Interviewer: The target is a TonB family C-terminal domain from Enterobacteriaceae: MPRNNTASRIPGESRVKGHLNRFKRYPADARKRARSGISVVTFTVNAAGEVIGSSLTSSSGTRSLDREAIEVLERARPLPSPPTERLKGGIYSVMMPISFDLTELSRS

The starting antibody Fv, numbered sequentially along each chain, is: VH: QVQLQQSGGGLVQPGGSMKIFCAASGFHFQFYKMDWVRQSPEKGLEWVAEIKNREDGYETYYAESVKGRFTITRDDSKSRMSLQMNSLRAEDTGIYYCSGTLGFEYYWGQGTTVTVSS VL: DIQLTQTPLSLPVSLGDQASISCRSSQSLVDDKGLNLLHWYLQKPGQSPKLLIYKASFRASGVPDRFSGSGSGTDFTLKISSVEAEDLGVYFCSQTYSLKTFGGGTKLEIK

Designer: Every structure and binding outcome here is predicted rather than measured.

Interviewer: The first mutant pairs heavy-chain H:F31→N with light-chain L:L35→K. What happens?

Designer: Computed binding goes down sharply. H:F31 rested on the target's V40, M95 and P97, and L:L35 on its T103 (target residues carry no prefix). The mutant has no reliable placement. Losing hydrophobic contact probably hurts, but neither edit can be singled out.

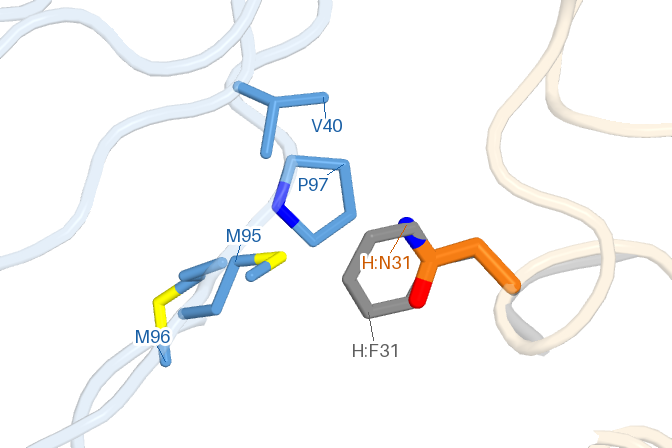
H:F31→N overlaid on the parent pose near V40, M95 and P97, with the old side chain gray, the new orange and target residues blue. Throughout, dashed lines are the polar contacts of just the one model drawn; the discussion ignores those that don't recur across predictions.

Interviewer: What about H:Y58→L, in CDR-H2?

Designer: It is predicted to be tolerated. Tyrosine lay against N4, N5 and S8; leucine meets A7 instead, and the salt bridge from H:E59 to R9 disappears. Those contacts seem dispensable, but the parent sequence stays.

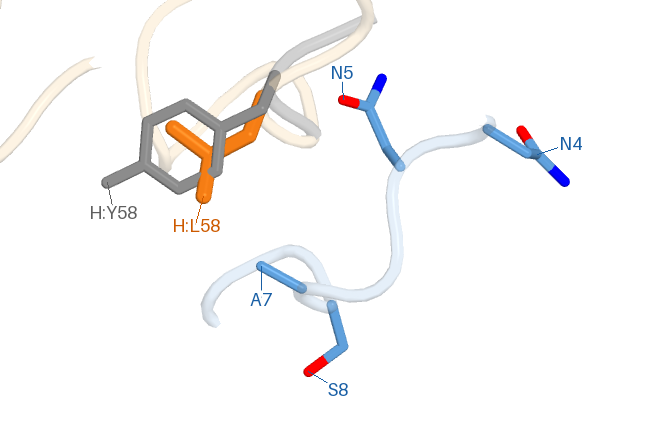
H:Y58→L beside N4, N5, A7 and S8.

Interviewer: And H:I51→L, in the same loop?

Designer: The prediction is essentially unchanged. Neither side chain holds a lasting contact with the target. A salt bridge appears between H:R54 and E13 without evident benefit, and the edit is left out.

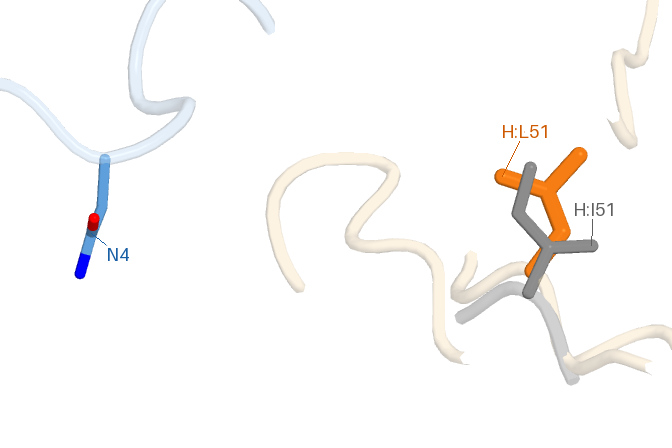
H:I51→L with the target's N4.

Interviewer: How do H:F104→N and H:E105→K fare together in CDR-H3?

Designer: The modelled interface improves, and both enter the parent sequence. Phenylalanine covered S36, G37, I38, F100 and D101; asparagine hydrogen-bonds to S36 and leans on D101. Lysine touches I38, as glutamate did. The antibody shifts, bringing H:E55 against S14 and K17, and L:K55 against T103. A smaller side chain or the reversed charge could be responsible.

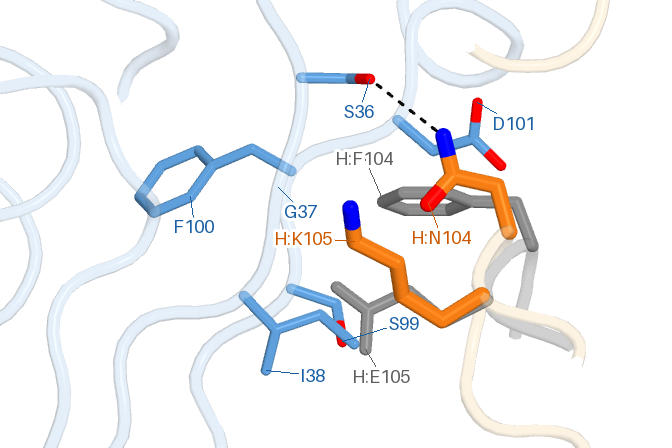
H:F104→N and H:E105→K near S36, I38 and D101.

Interviewer: What follows from H:N104→W with H:K105→L?

Designer: This mutant comes out behind in the prediction, so the parent sequence stands. Tryptophan regains phenylalanine's footprint without the S36 hydrogen bond, and leucine still meets I38. The pose moves: L:K55 leaves T103 and forms a salt bridge with D101, while L:Y54 stops packing against D101. Wider hydrophobic coverage apparently isn't enough.

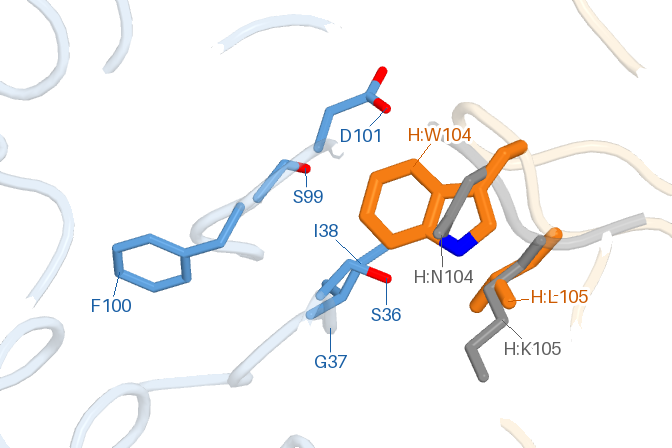
H:N104→W and H:K105→L beside S36, I38, F100 and D101.

Interviewer: Suppose H:Q30→W, in CDR-H1, is combined with H:N104→H?

Designer: The predicted effect is strongly negative, and both are dropped. Tryptophan settles on M95, which glutamine only grazed. Histidine keeps a hydrogen bond to S36, adds one to D101 and touches G37. These contacts don't explain the decline, and either edit could cause it.

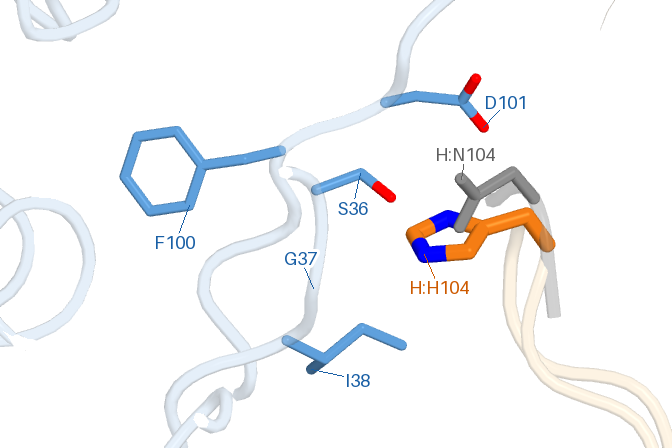
H:N104→H near S36, G37 and D101.

Interviewer: What does H:N104→P do?

Designer: Computed binding goes up, and proline joins the parent sequence. It gives up the S36 hydrogen bond but nestles against S36, G37, I38 and D101, while L:Y54 gains contact with T103. Its compact ring may fit this surface closely while stiffening the loop.

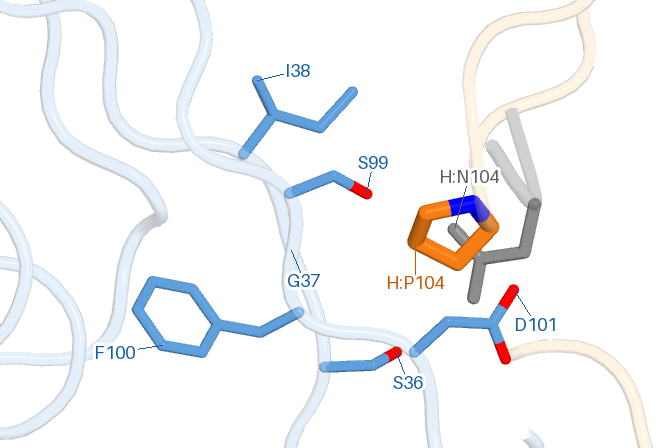
H:N104→P alongside S36, G37, I38 and D101.

Interviewer: And next door, H:K105→G?

Designer: That is predicted to be severely damaging, with no dependable pose, so lysine stays. Glycine has no side chain to lay against I38 and may also loosen the loop. This doesn't establish that the positive charge itself matters.

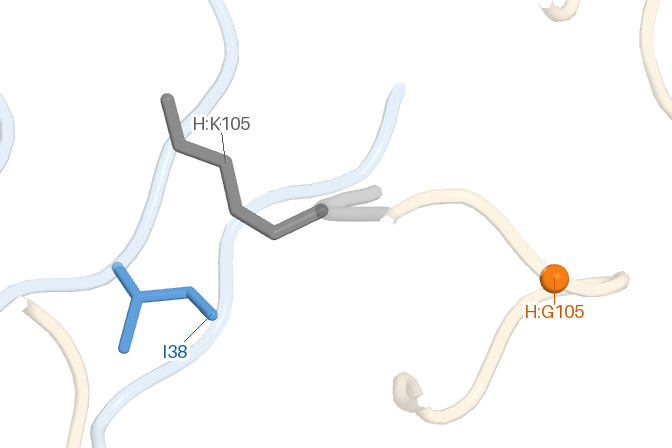
H:K105→G overlaid on the parent pose beside I38.

Interviewer: How does H:P104→H compare?

Designer: The modelled interface deteriorates badly. Histidine hydrogen-bonds to D101 and touches G37, but loses proline's contacts with S36 and I38. The antibody shifts, with H:F31 reaching M96 and L:Y54 leaving T103. The larger ring seems a poor fit, and proline remains.

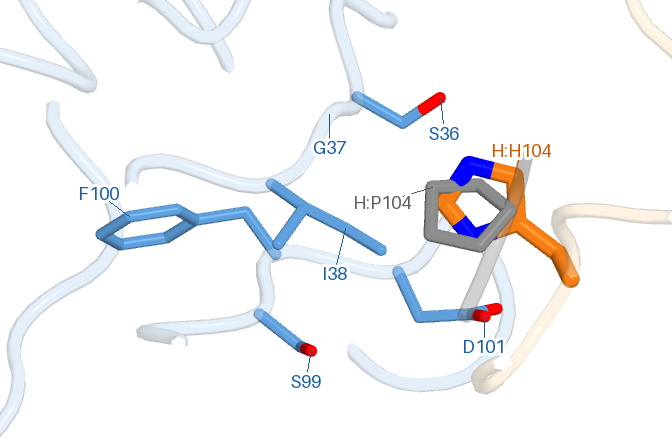
H:P104→H near S36, G37, I38 and D101.

Interviewer: What about H:G103→S?

Designer: It comes out ahead in the prediction and is carried forward. Glycine only brushed S99 and D101; serine makes a backbone hydrogen bond with S99 and also bonds to D101. A small hydroxyl suits an aspartate partner, and probably helps anchor the loop beside the target's strand.

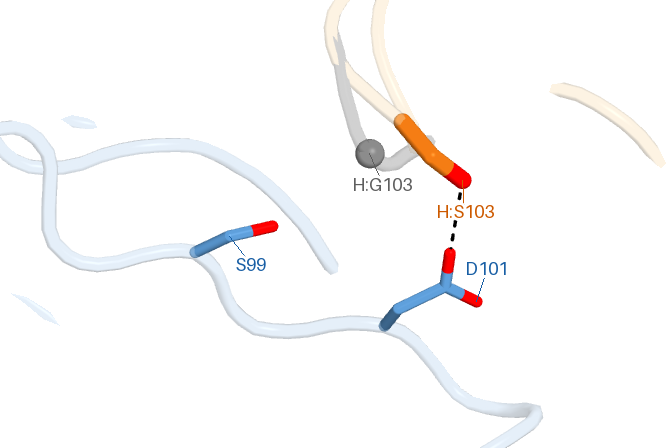
H:G103→S with S99 and D101.

Interviewer: With serine in place, what comes of H:P104→L?

Designer: Computed binding goes down steeply, so proline is kept. It now spans S36, G37, I38, F100 and D101, whereas leucine reaches only D101. The hydrogen bonds of H:S103 vanish, as does that from L:Y54 to D101. New links from L:K55 to D101 and T103 don't compensate. Shape appears to matter more than hydrophobicity here.

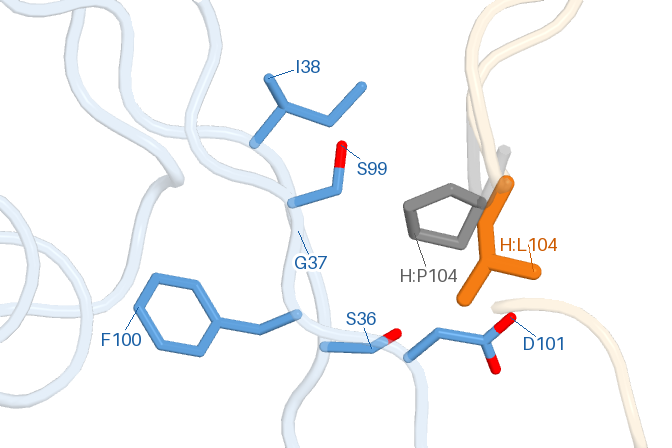
H:P104→L beside S36, I38, F100 and D101.

Interviewer: Back in CDR-H2, what does H:G57→Q change?

Designer: The predicted effect is neutral, and the parent sequence is retained. Glycine skimmed S8 and R9, and glutamine skims N4 and P11. The position seems too peripheral to contribute much.

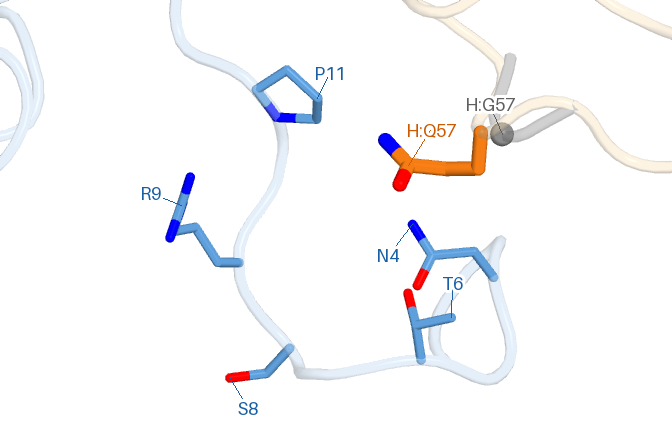
H:G57→Q near N4, S8, R9 and P11.

Interviewer: And H:L102→R, in CDR-H3?

Designer: The modelled interface deteriorates, so leucine stays. Arginine preserves the contacts with I38 and P97 but brings a positive charge close to the target's K17. H:E55 loses its hydrogen bond to S14, and H:S103 its backbone bond to S99. Repulsion is a plausible cause.

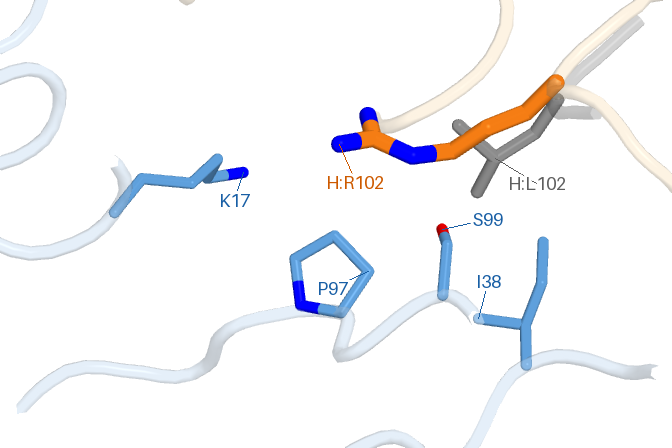
H:L102→R with K17, I38, P97 and S99.

Interviewer: How does H:P104→N fare in this background?

Designer: It comes out behind in the prediction and isn't adopted. Asparagine recovers the S36 hydrogen bond and touches D101, but abandons G37, I38 and F100. H:S103 loses its hydrogen bonds, and L:Y54 its contact with T103. As with leucine, this suggests that proline helps position the neighboring serine.

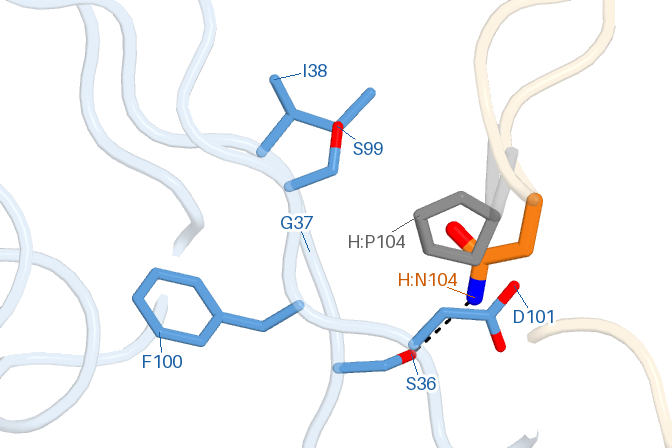
H:P104→N near S36, G37, I38 and D101.

Interviewer: What happens with H:F31→L?

Designer: The predicted effect is heavily negative, and phenylalanine stays. Leucine still meets V40, M95 and P97, and H:Q30 gains contact with M95, but H:P104 parts from D101 and L:Y54 from T103. The local contacts hardly explain so large a drop; perhaps the broad aromatic face seats the whole antibody better.

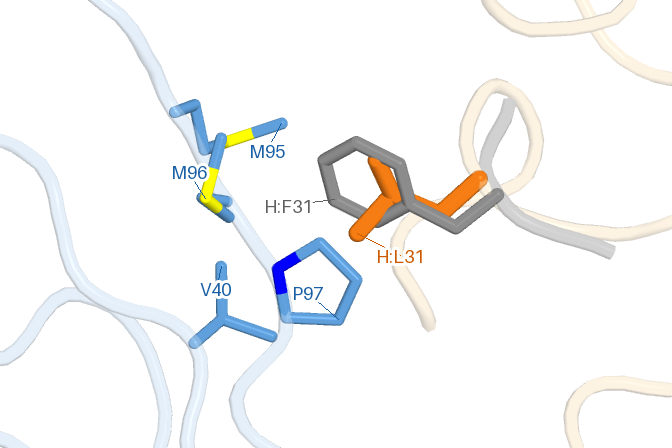
H:F31→L beside V40, M95 and P97.

Interviewer: And L:F58→Y, in CDR-L2?

Designer: Computed binding holds about level. Both rings lie against the target's L102 and T103, and the added hydroxyl finds no evident partner. The parent sequence stands.

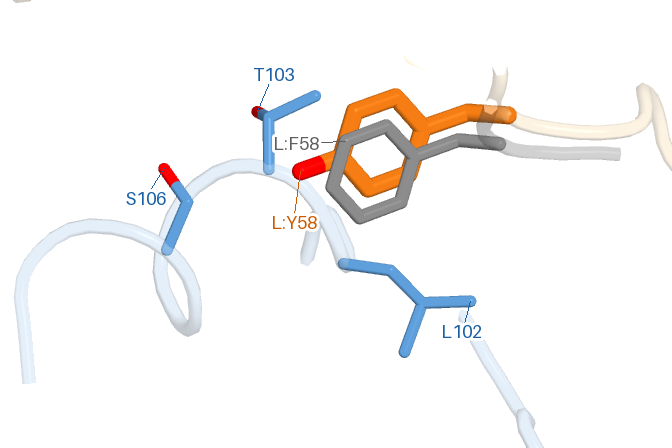
L:F58→Y with the target's L102, T103 and S106.

Interviewer: Which design is best overall?

Designer: The one carrying H:G103→S, H:F104→P and H:E105→K. It has a confidently modelled interface and comes out far ahead of the start in the prediction: VH: QVQLQQSGGGLVQPGGSMKIFCAASGFHFQFYKMDWVRQSPEKGLEWVAEIKNREDGYETYYAESVKGRFTITRDDSKSRMSLQMNSLRAEDTGIYYCSGTLSPKYYWGQGTTVTVSS VL: DIQLTQTPLSLPVSLGDQASISCRSSQSLVDDKGLNLLHWYLQKPGQSPKLLIYKASFRASGVPDRFSGSGSGTDFTLKISSVEAEDLGVYFCSQTYSLKTFGGGTKLEIK

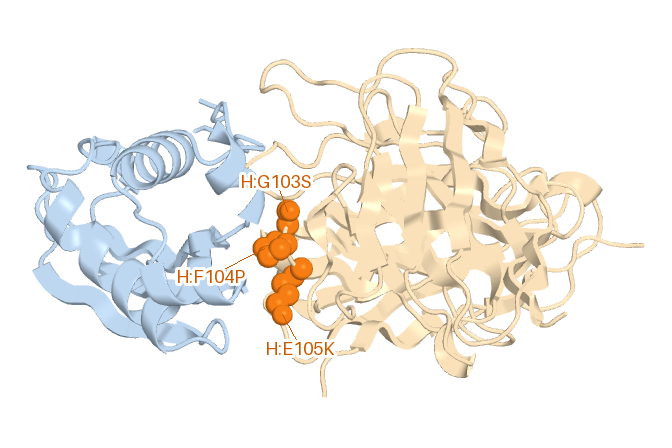
The final complex, with the target pale blue, the binder pale orange and changed side chains as orange spheres.

Interviewer: So what does this target want from a binder?

Designer: The predictions favor an aromatic H:F31 over V40, M95 and P97, and a closely fitted CDR-H3. That means uncharged, hydrophobic H:L102 on I38 and P97, small polar H:S103 bonding to S99 and D101, compact H:P104 against S36 through I38, F100 and D101, and a long side chain such as H:K105 reaching I38.

Around that core, acidic H:E55 pairs with K17, L:Y54 hydrogen-bonds to D101, and L:L35, L:K55 and an aromatic ring at L:58 cover T103. The substitutions at H:51, H:57 and H:58 make little predicted difference.

The predictions argue against shrinking H:F31, placing positive charge at H:102 near K17, putting glycine at H:105, or replacing H:P104, especially with bulkier residues, even when they offer a new hydrogen bond.